Substitutions in a minibinder against a phage protein

A tryptophan on a beta strand was the most distinctive residue of the binding site on this phage protein. Phenylalanine, methionine and isoleucine side chains extended it into a hydrophobic patch, with charged residues on the nearby loops and strands. The binder was an 80-residue miniprotein that met this surface with its second and fourth helices.

Target sequence: MIKRLNVKKNVRLLGVQWNGANISECVSFCRYCHFSDGWMFIMFKENIIRLNKGDWIIALTDKEFTVINNETYQYLFDKPKDVENGGE

Starting binder sequence: QKNGKYIDEEEYNKKSNDDVQLDLMKNLIKVIFRGEPEEELEEVAEEYLEAFKKRASPEEVQRMKNHIEFFRKMYRKKYQ

In silico complex, binder last:
């Protein structure tokens, strides 16, 4: 049965966008993330997903990650805020 | 249509070189995750390299070789 899901109002997610260059940021953020010979990819169990520039790695929990493209990100989320600068 | 052990020739011919390389990686991670013999990892790699050399630039072939080595090291580290 398909069910309507309601997101809790206080849910805040962390994510990082792969920009083609921010290797250390992505690998530090997600332990399943790897960079080799010009390719950024996530490996989990039998699955591998190659990231394109603009794709987002999103932490659903401290152990669960997902990848979405920038178009999907823009549909689901408002403007991101920097964690380090305390953006509002 | 003639297929190899791991390559479906019809699908292979439709894919870009990057997608072929991704398919190789998908097959290699299955070998690693399932604990298949290392010989199977080498069989997958050999079939893909032999086919890929016929369609790809030397640079692209070298990238495939580098990724195979990445997975080979991962296999050995996991099962040593």
């Amino acid at each position: 049965m398909i069910k309507r899901l309601n997101v809790k109002k206080n849910v805040r997610l962390l994510g990082v966008q792969w920009n083609g260059a921010n290797i250390s940021e992505c690998v530090s953020f997600c332990r399943y993330c790897h960079f080799s010979d010009g390719w950024m990819f996530i490996m989990f169990k039998e699955n591998i997903i190659r990231l394109n520039k603009g794709d987002w790695i999103i932490a659903l929990t401290d152990k669960e990650f997902t990848v979405i493209n920038n178009e999907t990100y823009q549909y689901l989320f408002d403007k991101p805020k920097d964690v380090e600068n305390g953006g509002e | 249509q003639k297929n190899g052990k791991y390559i479906d020739e019809e699908e292979y011919n439709k894919k870009s070189n990057d997608d072929v390389q991704l398919d190789l990686m998908k097959n290699l991670i299955k070998v690693i995750f399932r604990g298949e013999p290392e010989e199977e990892l080498e069989e997958v790699a050999e079939e893909y390299l032999e086919a890929f050399k016929k369609r790809a630039s030397p640079e692209e072939v070298q990238r495939m070789k580098n990724h195979i080595e990445f997975f080979r090291k991962m296999y050995r580290k996991k099962y040593q």

All structures and effects on binding described here came from computation, and none was measured. Each variant was compared with the parent sequence, meaning the best design up to that point.

1. The first variant had glutamate in place of Asp18 and methionine in place of Phe33, both on binder helix 2. Asp18 had touched target Trp39 and formed a salt bridge with Arg50, while Phe33 had rested on the target's Lys45 and Glu46. Predicted affinity was essentially unchanged, and the parent sequence was kept. Both new residues retained those partners, suggesting that a longer acid and a flexible hydrophobic chain could do similar jobs.

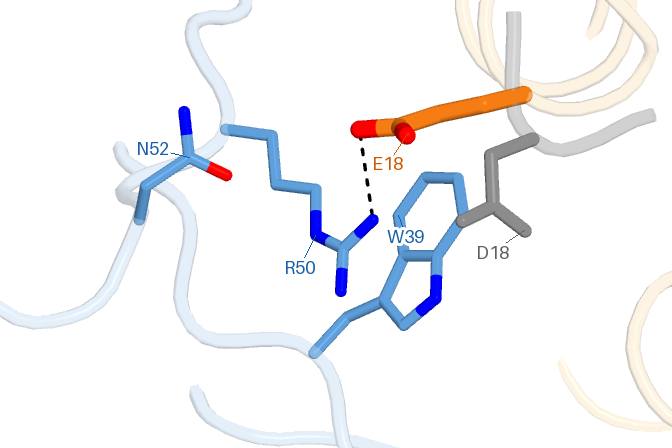
Glutamate in place of binder Asp18, with the old side chain gray, the new one orange, and target Trp39, Arg50 and Asn52 blue. These views use one predicted model apiece and draw its polar contacts as dashes; the text follows the consensus of the predictions, so the two can differ.

2. Tryptophan went in place of binder Phe33, which had lain against the target loop residues Lys45 and Glu46. This was expected to enhance affinity, and the variant became the parent sequence. The indole touched the same residues, and binder Lys30 now reached Glu46 too. The larger ring probably covered more of the hydrocarbon stems of these charged side chains.

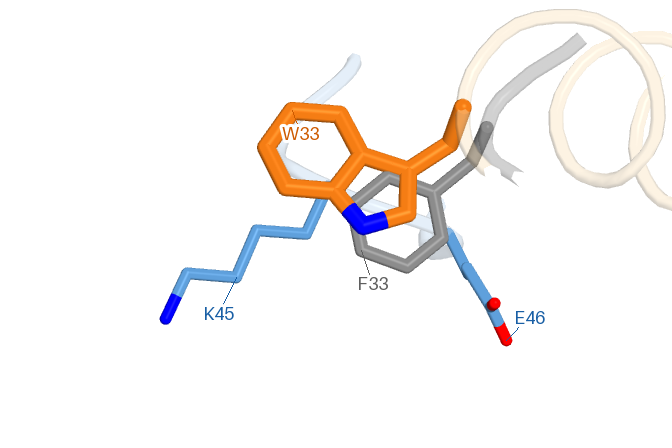
Tryptophan in place of binder Phe33, beside target Lys45 and Glu46.

3. Histidine in place of binder Arg34 was paired with tyrosine in place of His67 on helix 4. The arginine had formed a salt bridge with target Glu46, and His67 had touched target Ser36 and Trp39, hydrogen bonding to the serine's backbone. The modelled interaction got weaker. The new histidine offered Glu46 only a hydrogen bond, while the tyrosine kept the backbone bond but traded Trp39 for target Asp37 and Phe41. Binder Arg63 also lost its salt bridge to Asp37. Poorer charge pairing was a plausible cause, though neither substitution was tested alone.

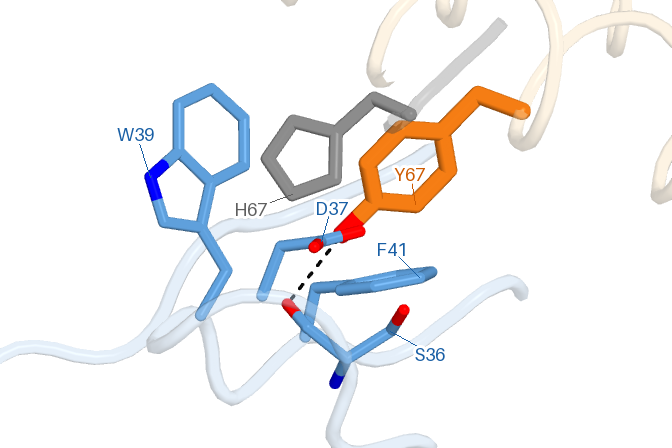
Tyrosine in place of binder His67, with target Ser36, Asp37, Trp39 and Phe41.

4. Aspartate was tried in place of binder Trp33, the ring covering target Lys45 and Glu46. The predicted effect was negative. Aspartate hydrogen bonded to the Glu46 backbone but no longer reached Lys45. The new bond apparently did not make up for less coverage and an acid placed next to another acid.

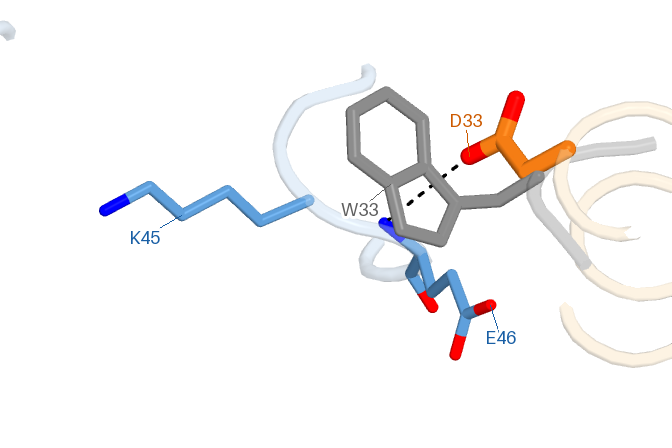
Aspartate in place of binder Trp33, near target Lys45 and Glu46.

5. Arginine in place of binder Asp18 reversed the charge of a residue that had touched target Trp39 and paired with Arg50. This variant was expected to be a weaker binder. The arginine stayed against Trp39 and found a hydrogen bond to target Asn52, but its positive charge sat close to Arg50. Exchanging attraction for repulsion was the likely cost.

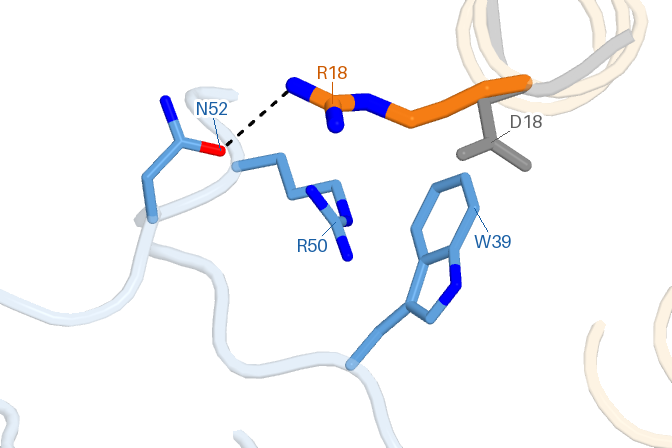
Arginine in place of binder Asp18, with target Trp39, Arg50 and Asn52.

6. Leucine went in place of binder Met25, which had reached from helix 2 across target Trp39, Phe41 and Ile48. The substitution was computed to be neutral and was not carried forward. Leucine kept Trp39 and Ile48 but missed Phe41, which binder Phe71 now touched. The hydrophobic cluster seemed able to adjust to a branched side chain of similar size.

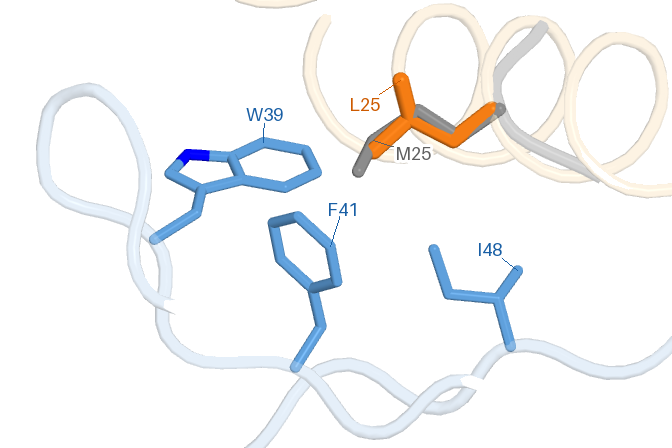
Leucine in place of binder Met25, with target Trp39, Phe41 and Ile48.

7. This variant combined phenylalanine in place of binder Met25 with isoleucine in place of Phe70. The methionine had contacted target Trp39, Phe41 and Ile48, and Phe70 had spread from helix 4 over target His34, Ser36, Phe41 and Met43. The pair was expected to reduce affinity sharply. The complex could not be modelled reliably, so there were no contacts to interpret. Redistributing bulk over the central patch may have spoiled the fit, through either substitution or both.

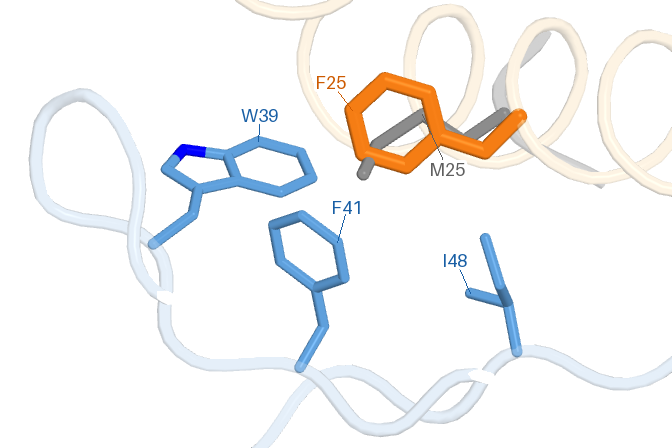
Phenylalanine in place of binder Met25, shown with target Trp39, Phe41 and Ile48.

8. Proline was put in place of binder Phe71, a helix 4 residue that had leaned on target Met43. The modelled interaction got much weaker. Proline made no consistent contact with the target, and binder Met25 and Arg63 both came away from target Trp39. Lacking a backbone amide hydrogen, proline probably distorted the helix as well as removing a hydrophobic ring.

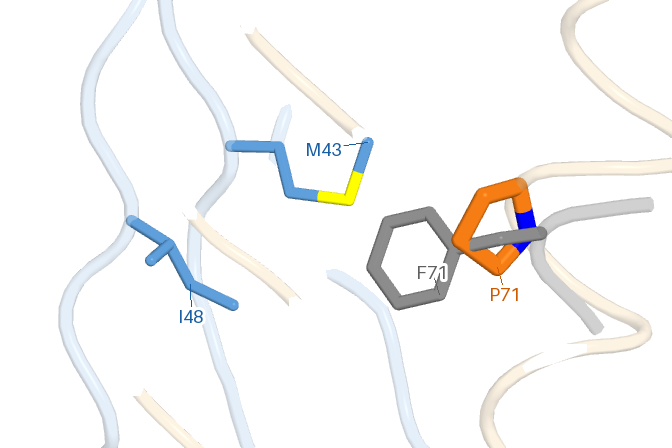
Proline in place of binder Phe71, with target Met43 and Ile48.

9. Lysine in place of binder Arg63 came with tyrosine in place of Asn66, both on helix 4. The old residues had held target Asp37 by a salt bridge and a hydrogen bond respectively, and the arginine had also touched target Trp39. The predicted effect was strongly negative. Lysine reached only Trp39, tyrosine lay against Asp37 without a hydrogen bond, and binder His67 lost its hold on target Ser36. The loss of this polar network was the likely reason, although the two substitutions' shares could not be separated.

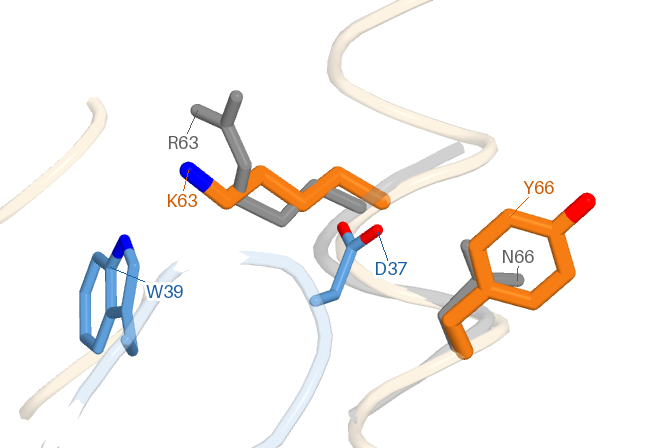
Lysine and tyrosine in place of binder Arg63 and Asn66, with target Asp37 and Trp39.

10. Methionine went in place of binder Gln21, which had touched target Trp39, and lysine in place of binder Trp33, which had covered target Lys45 and Glu46. Computed affinity stayed about level, so neither was adopted. Each new side chain kept its predecessor's partners. Lysine's long stem and positive charge may have suited the surface around Glu46, or the methionine may have offset a loss there.

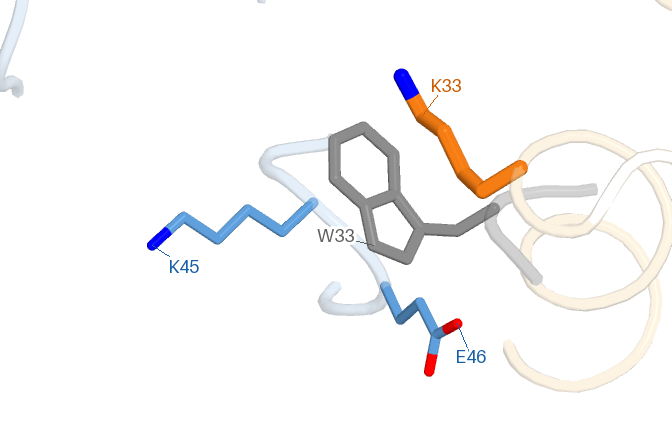
Lysine in place of binder Trp33, beside target Lys45 and Glu46.

11. Alanine in place of binder Ile29 shortened a helix 2 side chain that had met target Met43 and Glu46. The variant was expected to be a stronger binder and became the parent sequence. Alanine kept both partners and added target Ile48. Binder Leu22 also reached Ile48 and binder Phe71 reached target Phe41, although binder Phe70 left Met43. The small, helix-favoring residue may have let the binder settle closer to the strands.

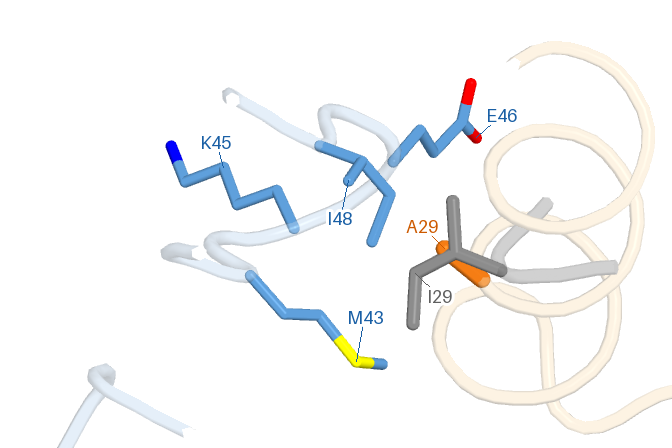
Alanine in place of binder Ile29, with target Met43, Lys45, Glu46 and Ile48.

12. Tyrosine in place of binder Phe71 added a hydroxyl to a ring that by then sat among target Phe41, Met43 and Ile48. This was computed to be highly unfavorable. Tyrosine retained only Met43, and binder Leu22 lost touch with Ile48. The hydroxyl probably lacked room or a polar partner in this hydrophobic spot and displaced the ring.

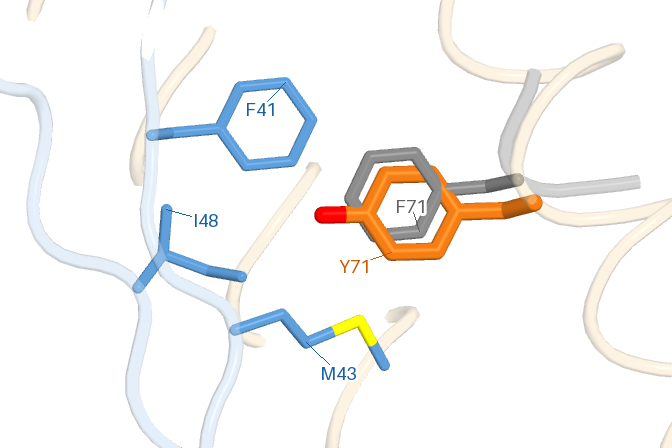
Tyrosine in place of binder Phe71, with target Phe41, Met43 and Ile48.

13. Valine was tried in place of binder Arg63, which had touched target Trp39 and held Asp37 through a salt bridge and a backbone hydrogen bond. The predicted effect was negligible, and arginine stayed in the parent sequence. Valine kept just a nonpolar contact with Asp37, implying that the arginine's polar bonds contributed little overall, as often happens where water competes for them.

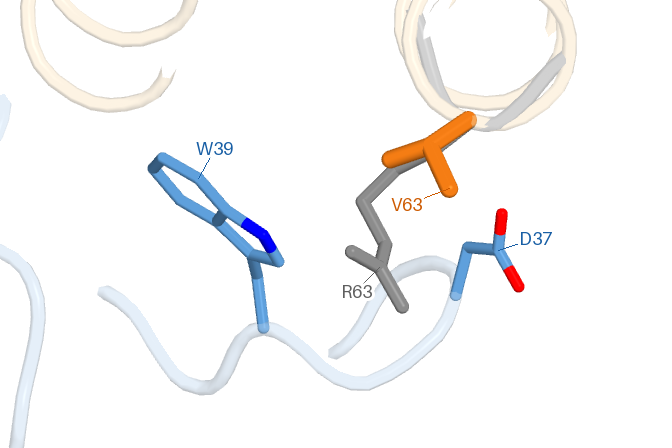
Valine in place of binder Arg63, near target Asp37 and Trp39.

14. Glutamate in place of binder Gln21 accompanied tyrosine in place of Met74 on helix 4. The glutamine had rested against target Trp39 and the methionine against target Met43. The modelled interaction got stronger, and both substitutions entered the parent sequence. Glutamate stayed on Trp39, while tyrosine spanned target Met43 and His34. Binder Arg63 meanwhile gave up its polar bonds to target Asp37. The ring's wider reach was a plausible source of the gain, but glutamate could also have contributed.

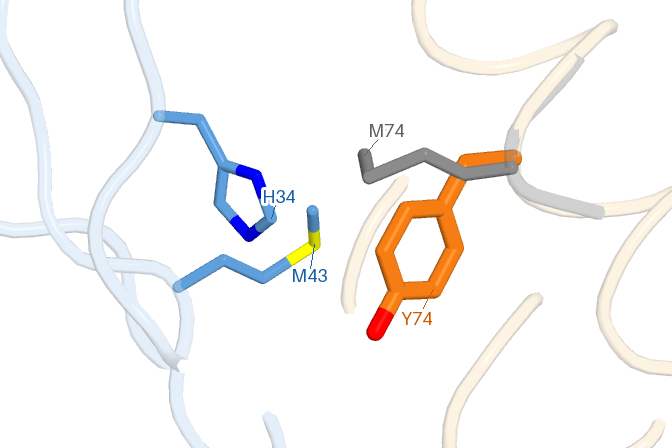
Tyrosine in place of binder Met74, with target His34 and Met43.

15. Glutamine went in place of binder Asp18 and arginine in place of Glu21. Both acids had touched target Trp39, and the aspartate had paired with target Arg50. Together the substitutions were expected to reduce affinity. Both new residues still met Trp39, but the Arg50 salt bridge became a hydrogen bond. A more positive stretch of helix presumably suited the neighborhood of Arg50 less well.

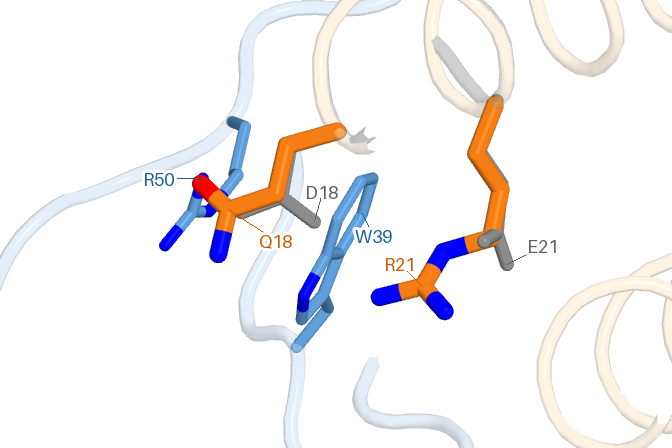
Glutamine and arginine in place of binder Asp18 and Glu21, with target Trp39 and Arg50.

16. Tyrosine was put in place of binder Lys26, a helix 2 residue lying along target Ile48. The result was expected to be a weaker binder. Tyrosine still touched Ile48, but binder Leu22 shifted from there to target Trp39, and binder Ala29 lost target Met43. The bulkier ring may have nudged the helix out of its close fit.

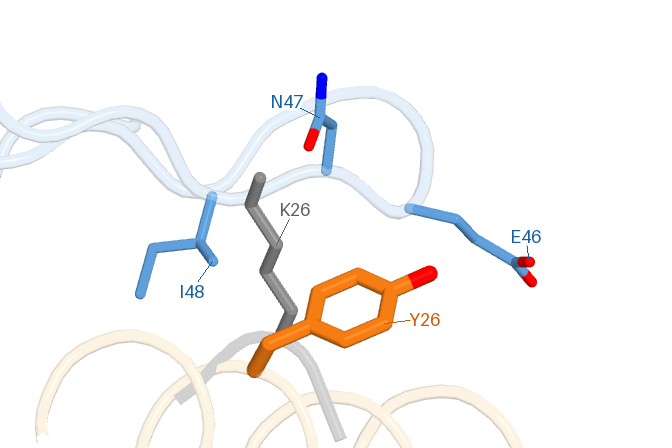
Tyrosine in place of binder Lys26, with target Glu46, Asn47 and Ile48.

17. Tyrosine went in place of binder Arg63, which in this parent sequence simply lay against target Asp37 and Trp39. The predicted effect was large and negative. No dependable binding arrangement emerged, so contacts could not explain it. Since valine had been tolerated earlier, a poorly fitting ring seemed a likelier cause than the missing charge.

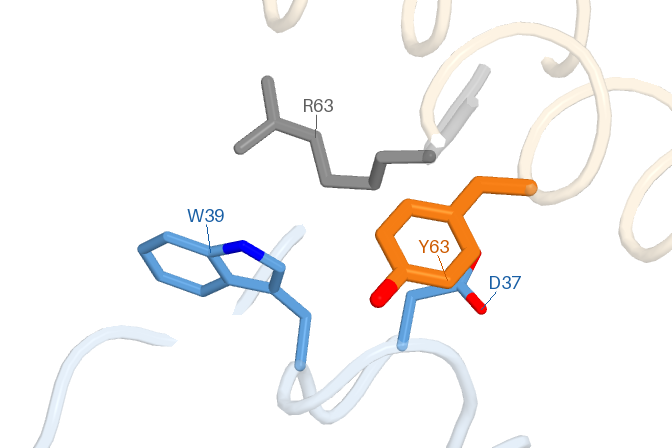
Tyrosine in place of binder Arg63, shown with target Asp37 and Trp39.

18. Glutamine in place of binder Asn66 lengthened an amide side chain that had touched and hydrogen bonded to target Asp37. This was computed to be very unfavorable. The binder's placement became uncertain, leaving the cause unresolved. One possibility was that the extra methylene carried the amide past its hydrogen bonding position.

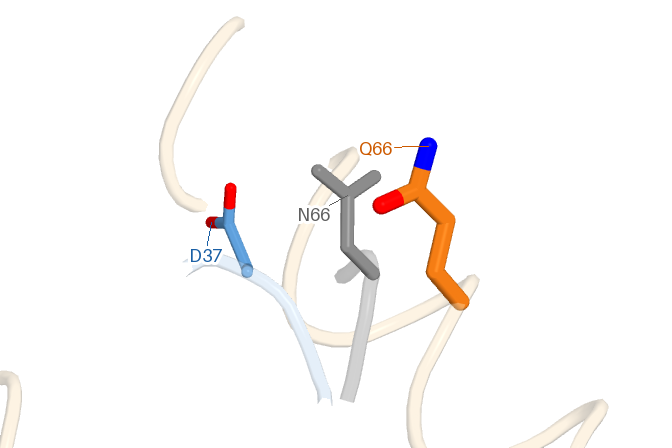
Glutamine in place of binder Asn66, shown with target Asp37.

The best design overall was variant 14, which carried glutamate in place of Gln21, alanine in place of Ile29, tryptophan in place of Phe33 and tyrosine in place of Met74. It was expected to be a much stronger binder than the starting design, and its interface was modelled with confidence.

Final binder sequence: QKNGKYIDEEEYNKKSNDDVELDLMKNLAKVIWRGEPEEELEEVAEEYLEAFKKRASPEEVQRMKNHIEFFRKYYRKKYQ

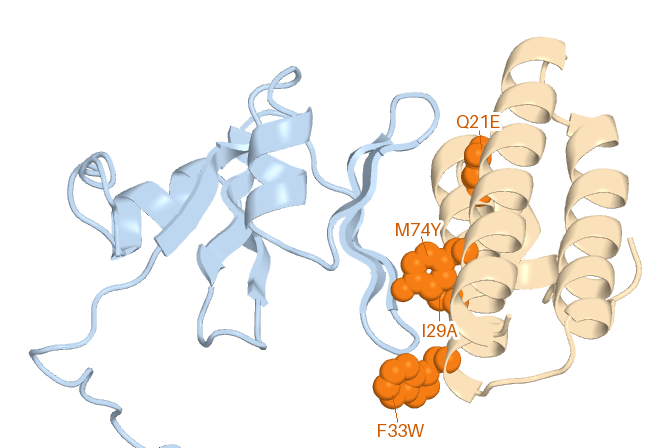
The whole final complex, with the target pale blue, the binder pale orange and the side chains that differ from the start as orange spheres.

The predictions favored a closely fitted hydrophobic center over the target's Trp39, Phe41, Met43 and Ile48. On the binder, that meant methionine or leucine at position 25, a small alanine at 29, and phenylalanines retained at 70 and 71. At the edges they favored tryptophan at 33, over target Lys45 and Glu46, and tyrosine at 74, reaching target His34, although that tyrosine was assessed only together with glutamate at 21.

Around this center, the predictions favored an acid at binder position 18 facing target Arg50, and asparagine at 66 facing target Asp37. Keeping binder Arg34 opposite target Glu46 and binder His67 on target Ser36 was also favored, on the evidence of a joint substitution. Position 63 accepted arginine or valine. The single substitutions to avoid were arginine at 18, aspartate at 33, glutamine at 66, proline at 71, and tyrosine at 26, 63 or 71.